# Designing a nanobody against aspartate-semialdehyde dehydrogenase

The target is aspartate-semialdehyde dehydrogenase from an unclassified Erythrobacter, possibly a single domain of it: MATVAALGLALAACQPSDDPSAKESGAAQTDTGEAPEADAVTLRGDGLAAGAESFYFGAGRSEVEAGVTSALGEPTERGDNAECGAGPVQFTIYPGDLHLNFQDGKLVGWLVQDGNSSPTIRTAQGVGIGTPAQDAAARIDAKPVEGSTLDGEFAAAGDIGGFFRQAGGAKRVTGLYAGTNCFAR

The starting nanobody, numbered sequentially along its chain like the target: QVQLQESGGGLVQAGGSLRLSCTASGRVPGIFRYGWFRQAPGKEREFVATVSRYSDYTDYADSVKGRFTISRDNAKNTVYLQMNSLKPEDTAVYYCAAALFPGSDSEEYYDYWGQGTQVTVSS

In silico complex, binder last:
Amino acid sequence: MATVAALGLALAACQPSDDPSAKESGAAQTDTGEAPEADAVTLRGDGLAAGAESFYFGAGRSEVEAGVTSALGEPTERGDNAECGAGPVQFTIYPGDLHLNFQDGKLVGWLVQDGNSSPTIRTAQGVGIGTPAQDAAARIDAKPVEGSTLDGEFAAAGDIGGFFRQAGGAKRVTGLYAGTNCFAR
Amino acid sequence: QVQLQESGGGLVQAGGSLRLSCTASGRVPGIFRYGWFRQAPGKEREFVATVSRYSDYTDYADSVKGRFTISRDNAKNTVYLQMNSLKPEDTAVYYCAAALFPGSDSEEYYDYWGQGTQVTVSS
């Protein structure tokens, strides 16, 4: 019988007693399927994770901002876009150019873009700003969007979208997004 | 698509002032930032100033801080560059630019550009 590894600060019992006839815990990893790194943000098509804490679209703004601030530091910009086609949006931008969109006090979307790329803001498959286009195609099935009015737009697995641009002699990811954003199409 | 049209350029004496304007049309709600850039003869185009369409964020090149002020009027879809204490080295073609996303102040992160307006500062 495999022993489940303790989560450290676990509120639940972390390790049952080992049966001496059963070997251990080489399988005792967290079942989240991601390596929690306290200063990382994992981008998802239905939300994001800040460190080990997951936030889905619909999550309360104060909780999301507390988690993302803990992971990335204080926001660099806040504002309001009353011209958004999806209705008024409030936004907060964090170091690494992670842009969070809120409506009615709830997370509805995110966007990360070129400028201050961060190795700790990536999809679970390791795709982030600067990822070569062939790697994004292989890892998240990124495919150009035919007929898009946004230059370089791609669609990827899990309802993630993004943008490619030529940079440094190669085509690379320069933006990723999910949920509600205010692109002019 | 977004179209940008500059105006307000001209000839001015050193120490004088000019105000440039840039009117945006087309899919304007997609614009997140406006920028001004300039290109002097024989030089690469350089960043001058940026302003967010939806917040108070601004930034300036060191060479113009304290002399130039960027502003915008979202009701008119217009961005302005107030240029005071002008010097002959400010002589350039000034370009309005728009970015769909926040990013660095390098020109490669601006998606749309105007045709430019000439500013000439005589000594």

Every structure and outcome here comes from computational prediction, and none has been measured in an experiment.

## CDR1 and CDR2 on the target's strands

Step 1 makes the edits Phe32→Leu and Ser55→Gln, and predicted affinity decreases sharply. In the starting nanobody, Phe32 of CDR1 lies against the target's Phe91, Ile93 and His99, while Ser55 of CDR2 hydrogen-bonds to the target's Glu77. The variant has no reliable pose. Leucine may cover less of the patch, or glutamine may be too long for the serine's place.

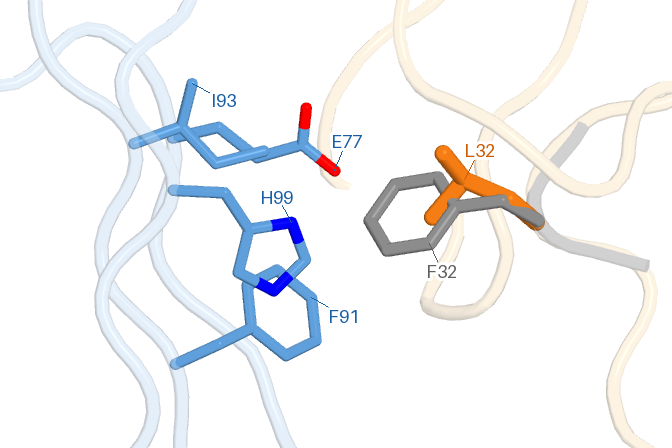
Phe32→Leu overlaid on the earlier pose near the target's Phe91, Ile93 and His99, with the old side chain gray, the new one orange and target residues blue. Throughout, dashed lines are the polar contacts of just the one model drawn; a bond that most other predictions lack is treated as absent in the text.

Step 2 tries Ser55→Leu and Tyr57→Trp, again with a large decrease in predicted affinity. Both original CDR2 residues rest on the target's Glu77. Leucine cannot supply serine's hydrogen bond and both replacements add bulk, which may explain why the binder can no longer be placed with confidence.

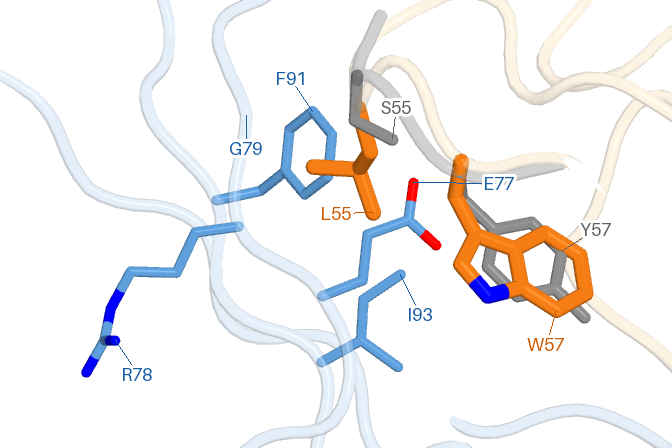
Ser55→Leu and Tyr57→Trp overlaid on the earlier pose, beside the target's Glu77, Arg78 and Gly79.

## CDR3 and the loop around target Asp114

In step 3, Asp105→Gly increases predicted affinity and gives the new working design. Neither side of this CDR3 edit makes a lasting contact with the target, so the cause is probably indirect. Glycine allows backbone angles that aspartate disfavors, and the edit also removes a negative charge from a binder facing an acidic surface.

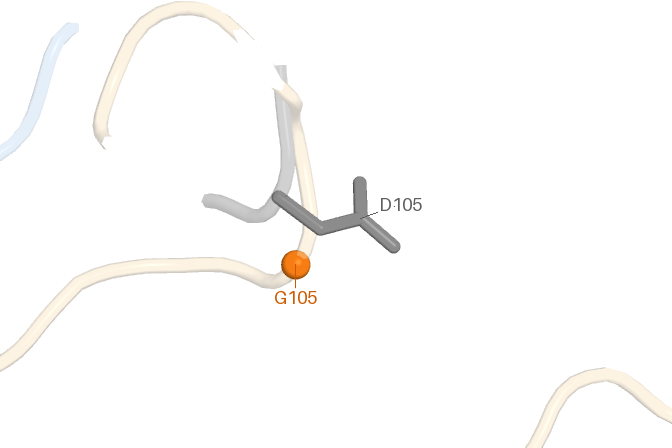
Asp105→Gly, with no target residue near enough to be drawn.

Step 4 combines Tyr57→Trp, Tyr109→Phe and Asp111→Asn. Predicted affinity decreases steeply. In the working design, Tyr109 of CDR3 sits on the target's Asp114 and Gly115 and hydrogen-bonds to the Gly115 backbone. Phenylalanine loses that bond and shifts toward the target's Gln113. Binder position 57 still rests on the target's Glu77, and binder position 111 stays out of contact. The missing hydroxyl is a plausible cost, but it is not tested alone.

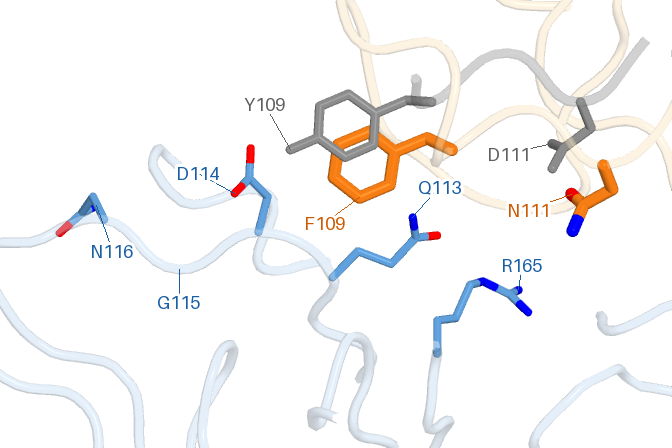
Tyr109→Phe and Asp111→Asn, with the target's Gln113, Asp114, Gly115 and Arg165.

## The strand from target Glu77 to Asn81 and its surroundings

Step 5, Tyr54→Phe, leaves predicted affinity essentially unchanged, and the working design keeps tyrosine. This CDR2 residue forms a backbone-to-backbone hydrogen bond with the target's Asp80, lays its ring on Asn81 and Phe91, and offers its hydroxyl to Glu83. Phenylalanine keeps the backbone bond and the packing, and now leans on Glu83 too. The hydroxyl appears dispensable.

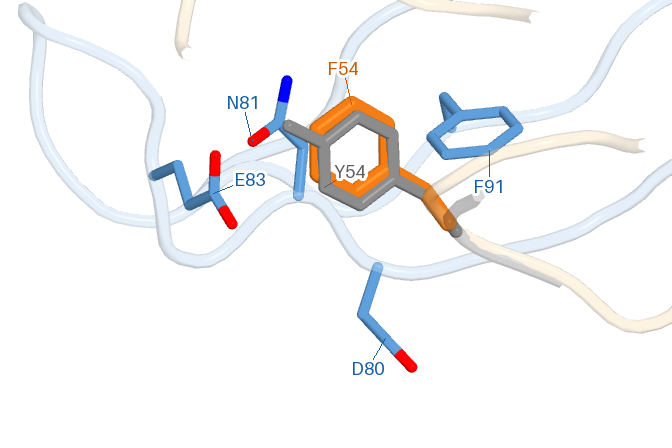
Tyr54→Phe among the target's Asp80, Asn81, Glu83 and Phe91.

With Phe32→Asp and Tyr57→Asp in step 6, predicted affinity decreases greatly. No dependable pose remains, but both edits look chemically costly. One puts a carboxylate on the largely nonpolar patch at the target's Phe91 and Ile93, and the other puts one beside the negatively charged Glu77.

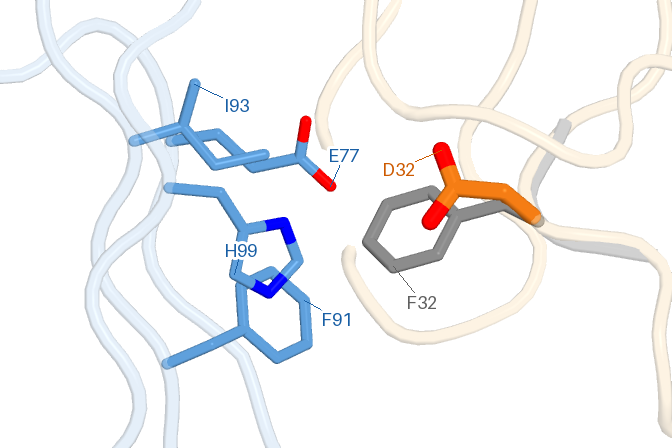
Phe32→Asp overlaid on the earlier pose, near the target's Phe91, Ile93 and His99.

Step 7 brings Arg27→Ser, Phe32→Ile and Tyr57→Lys, and a large decrease in predicted affinity follows. The binding mode becomes uncertain. Arg27 of CDR1 only grazes the target's Arg185 and Tyr57 rests on Glu77, whereas Phe32 spans a broad patch. Branched isoleucine may be a poor substitute for that flat ring, although the other edits could contribute.

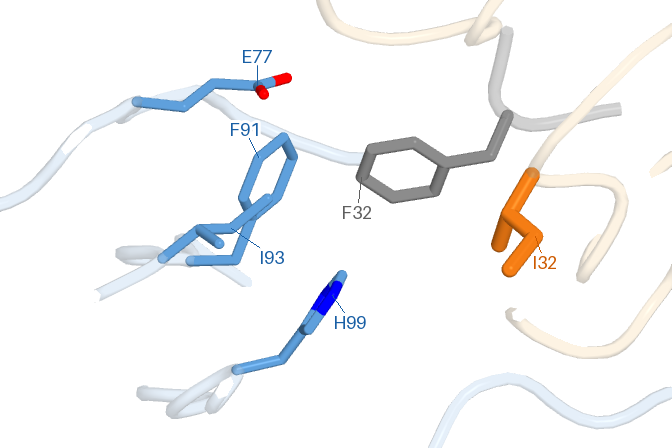
Phe32→Ile, with the target's Phe91, Ile93 and His99.

Predicted affinity also decreases heavily in step 8, which pairs Tyr54→Ser with Phe101→Ile. Each edit removes a ring: Tyr54 covers the target's Asn81 and Phe91, and Phe101 of CDR3 lies on the target's Gln113 and Phe183. The model finds no convincing arrangement, perhaps because the smaller side chains leave both surfaces poorly covered.

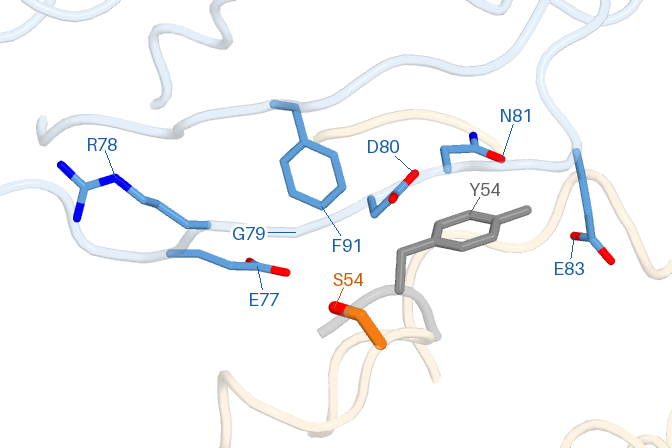
Tyr54→Ser overlaid on the earlier pose, with the target's Asp80, Asn81, Glu83 and Phe91.

Step 9 introduces Tyr57→Arg and Gly103→Gln, and predicted affinity decreases. Yet Arg57 adds a salt bridge to the target's Glu77. In CDR3, Gln103 packs against the target's Gln113 and hydrogen-bonds to it through the backbone, where glycine hardly made contact. These gains do not explain the result. The binder's Phe101 and Pro102 also change partners, so replacing glycine may distort the loop.

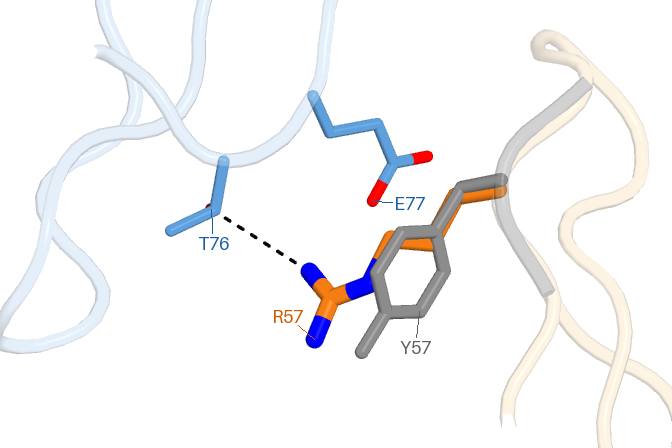
Tyr57→Arg beside the target's Thr76 and Glu77.

Step 10 is Ser55→Ala alone, and the decrease in predicted affinity is large. Alanine removes only the hydroxyl that hydrogen-bonds to the target's Glu77, yet the complex no longer has a trustworthy pose. Because nothing bulky is added, the hydroxyl itself seems to matter. Its loss could also account for steps 1 and 2.

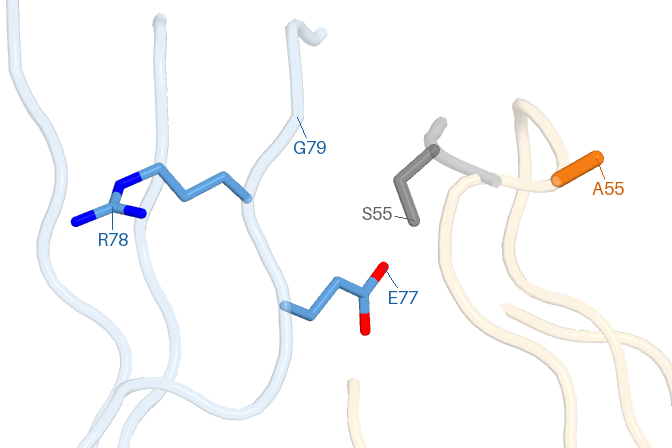
Ser55→Ala overlaid on the earlier pose, next to the target's Glu77, Arg78 and Gly79.

Step 11 makes Arg33→His, Pro102→Ser and Asp111→Glu. Predicted affinity decreases. In CDR1, histidine replaces arginine's salt bridge to the target's Glu77 with a hydrogen bond. Ser102 gives up proline's packing on the target's Ile93 and bonds to Asp97, while the binder's Glu111 reaches the target's Arg165 in a new salt bridge. The new polar contacts may be too exposed to repay what is lost.

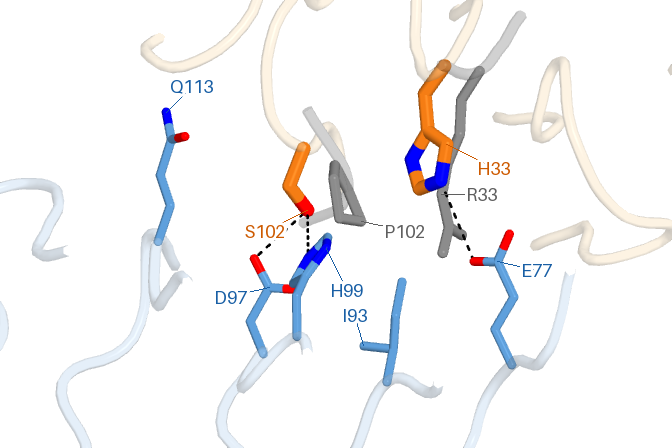
Pro102→Ser and Arg33→His, with the target's Glu77, Ile93, Asp97 and His99.

In step 12, Tyr54→Gln decreases predicted affinity drastically and leaves the pose unresolved. Glutamine can form hydrogen bonds but has no ring to lay on the target's Asn81 and Phe91. Since phenylalanine is tolerated here, the ring is probably what counts, perhaps by steadying the backbone pairing with the target's Asp80.

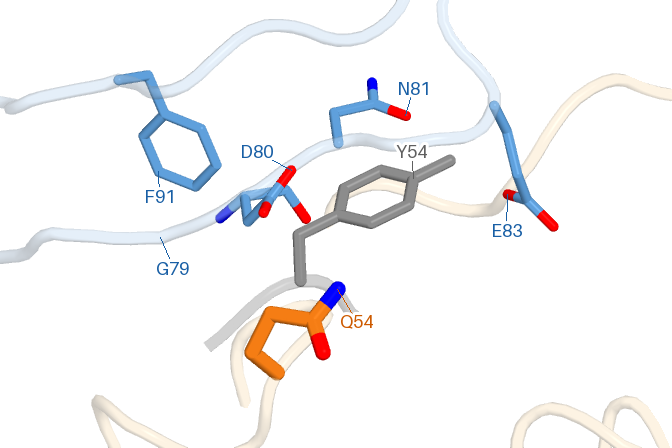
Tyr54→Gln overlaid on the earlier pose, among the target's Asp80, Asn81, Glu83 and Phe91.

## The target's loops at Glu83, Asp114 and Phe183

Step 13 pairs Tyr57→Glu with Tyr109→Lys, and predicted affinity decreases. Glu57 still lies against the target's Glu77, bringing like charges together. Lys109 only brushes the target's Asp114 and Gly115, losing tyrosine's packing and hydrogen bond, and the whole binder shifts. Either edit could be responsible.

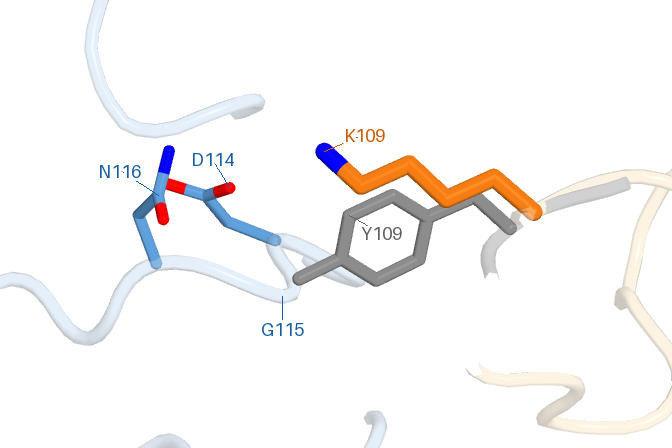
Tyr109→Lys near the target's Asp114, Gly115 and Asn116.

A decrease in predicted affinity also follows Pro29→Gly in step 14. Proline in CDR1 rests on the target's Glu83, which glycine scarcely reaches. That contact also disappears in step 5 without a net penalty, so the cost here may come from loosening a loop that proline stiffens.

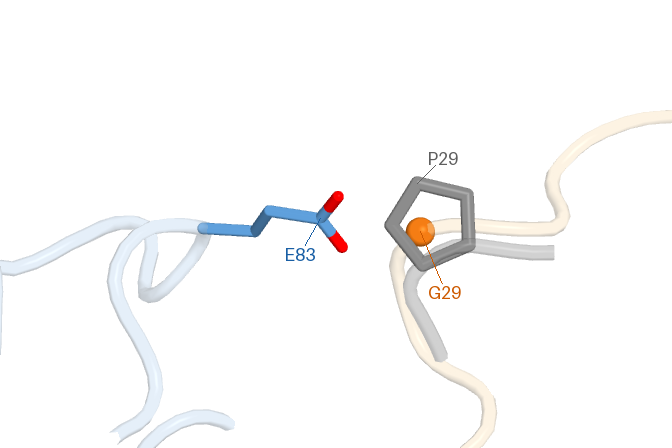
Pro29→Gly beside the target's Glu83.

Step 15 tries Arg27→Asn, Phe101→His and Tyr109→Arg. Predicted affinity decreases. Asn27 remains at the fringe, near the target's Ala184. His101 keeps the packing on the target's Gln113 and Phe183 and adds a hydrogen bond to Gln113. Arg109 forms a salt bridge with the target's Asp114 and bonds to its backbone instead of that of Gly115. The contacts offer no clear explanation, though stripping water from more polar groups may cost more than their bonds return.

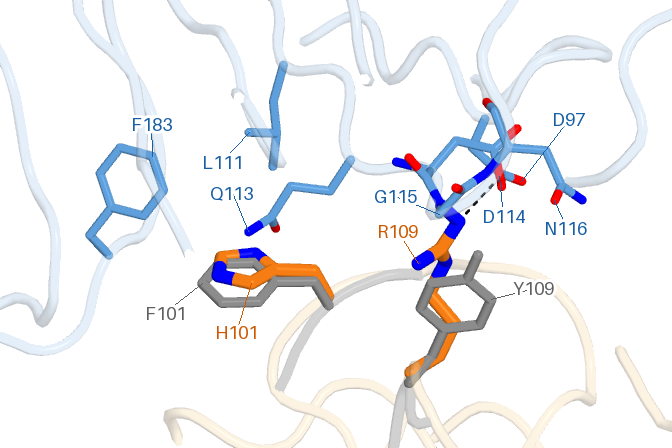
Tyr109→Arg and Phe101→His, with the target's Gln113, Asp114, Gly115 and Phe183.

Step 16 makes Tyr57→Lys and Phe101→Tyr. Predicted affinity increases, and both edits enter the working design. Lys57 rests on the target's Glu77 as tyrosine did, now with a complementary charge. Tyr101 leaves the target's Gln113, settles against His99, Leu111, Cys182 and Phe183, and hydrogen-bonds to Asn181. The binder's Pro102 moves onto the target's Phe163 and Phe183. This closer fit of CDR3 is an appealing explanation, but the two edits cannot be separated.

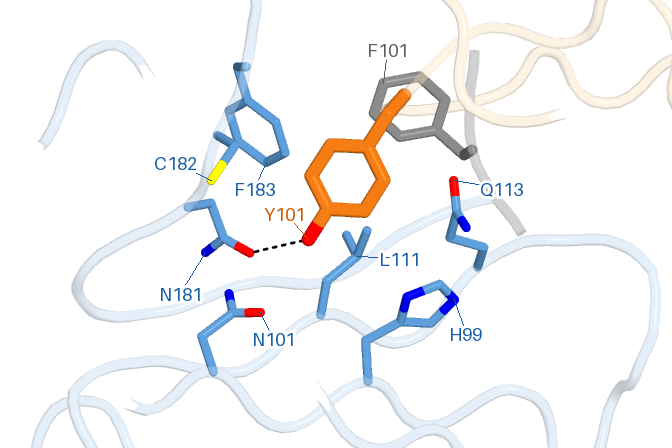
Phe101→Tyr among the target's His99, Leu111, Asn181, Cys182 and Phe183.

## Across the target's strands, from Glu77 to Arg165

With Phe32→Leu, Arg33→His and Ser104→Trp in step 17, predicted affinity decreases sharply and the binder has no well-defined placement. The edits remove the ring on the target's Phe91, Ile93 and His99, give up the salt bridge to Glu77, and put a bulky indole where a small CDR3 serine meets the target's Arg165. His33 is compatible with a pose in step 11, so suspicion falls more on the other two.

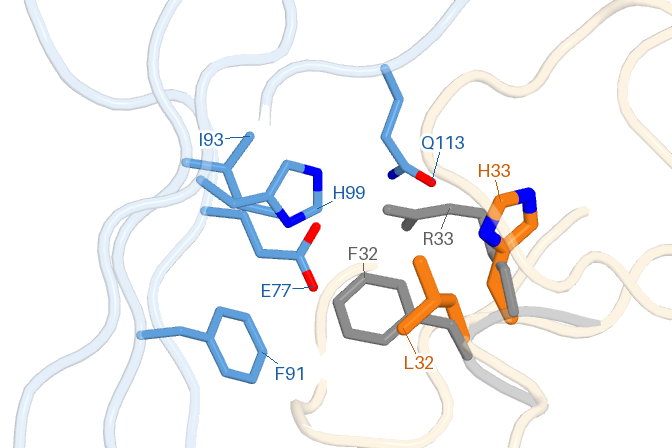
Phe32→Leu and Arg33→His overlaid on the earlier pose, with the target's Glu77, Phe91, Ile93 and His99.

Step 18 combines Tyr54→Phe, Ala99→Arg and Ser106→Pro. Predicted affinity increases, and all three are carried forward. Phe54 keeps its packing and its backbone bond to the target's Asp80, losing only the hydrogen bond to Glu83. In CDR3, the previously uninvolved positions come closer: Arg99 skims the target's Asp97 and Gln113, and Pro106 packs on Asp114. The binder's Glu107 gains a backbone-to-backbone bond with that Asp114, despite approaching the like-charged Asp97. As Tyr54→Phe is neutral in step 5, the gain probably arises in CDR3.

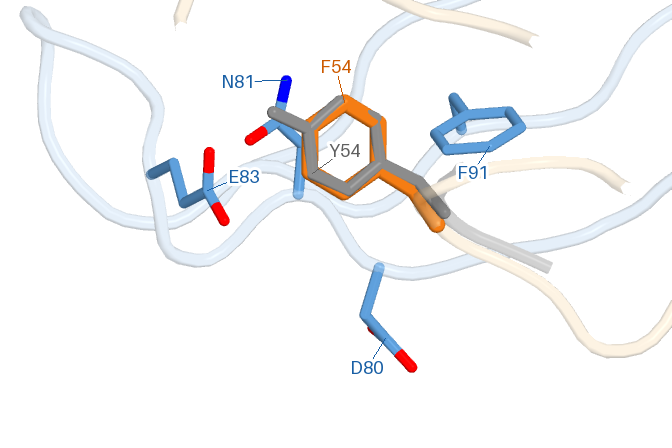
Tyr54→Phe with the target's Asp80, Asn81, Glu83 and Phe91.

## The assembled interface

The best design carries Tyr54→Phe, Tyr57→Lys, Ala99→Arg, Phe101→Tyr, Asp105→Gly and Ser106→Pro. Its interface is confidently modelled, and its predicted affinity is far above that of the starting nanobody.

Its sequence is: QVQLQESGGGLVQAGGSLRLSCTASGRVPGIFRYGWFRQAPGKEREFVATVSRFSDKTDYADSVKGRFTISRDNAKNTVYLQMNSLKPEDTAVYYCAARLYPGSGPEEYYDYWGQGTQVTVSS

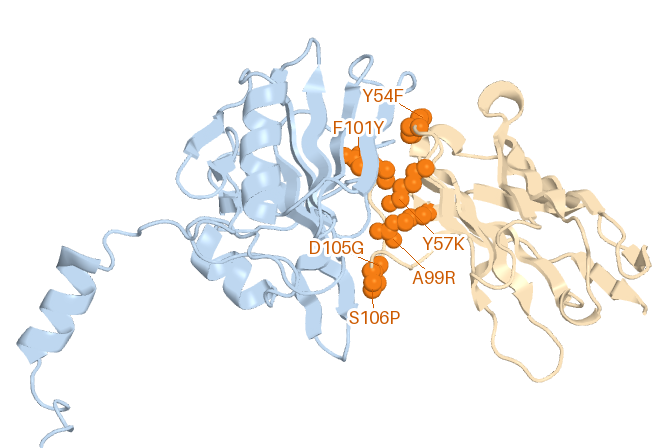
The whole final complex, with the target pale blue, the binder pale orange and side chains that differ from the start as orange spheres.

## What this target wants from a binder

The predictions favor hydrogen-bond donors and positive charge around the target's Glu77. The binder's Ser52 and Ser55 bond to it, Arg33 forms a salt bridge, and Lys57 lies alongside while bonding to the target's Thr76 backbone. The case for Ser55 is strongest, since removing its hydroxyl alone is very costly. Nearby, the binder's Arg53 pairs with the target's Glu83, though it is never varied.

They also favor aromatic rings. Binder position 54 accepts phenylalanine or tyrosine over the target's Asn81 and Phe91. Phe32 covers the target's Phe91, Ile93 and His99, and every variant replacing it loses its pose, although always with other edits present. Tyr101 suits the site around the target's Leu111 and Phe183, where its hydroxyl can reach Asn181.

Loop shape appears to matter too. Pro29 and Gly105 are each supported by a single edit, while the evidence for Pro102, Gly103, Pro106, Arg99 and Tyr109 in the binder comes only from combinations.

The predictions argue against losing the Ser55 hydroxyl or the rings at binder positions 32 and 54, and, less directly, against tryptophan or acidic residues at 57. They also caution against designing for salt bridges alone: steps 9, 11 and 15 each add one, and predicted affinity still decreases.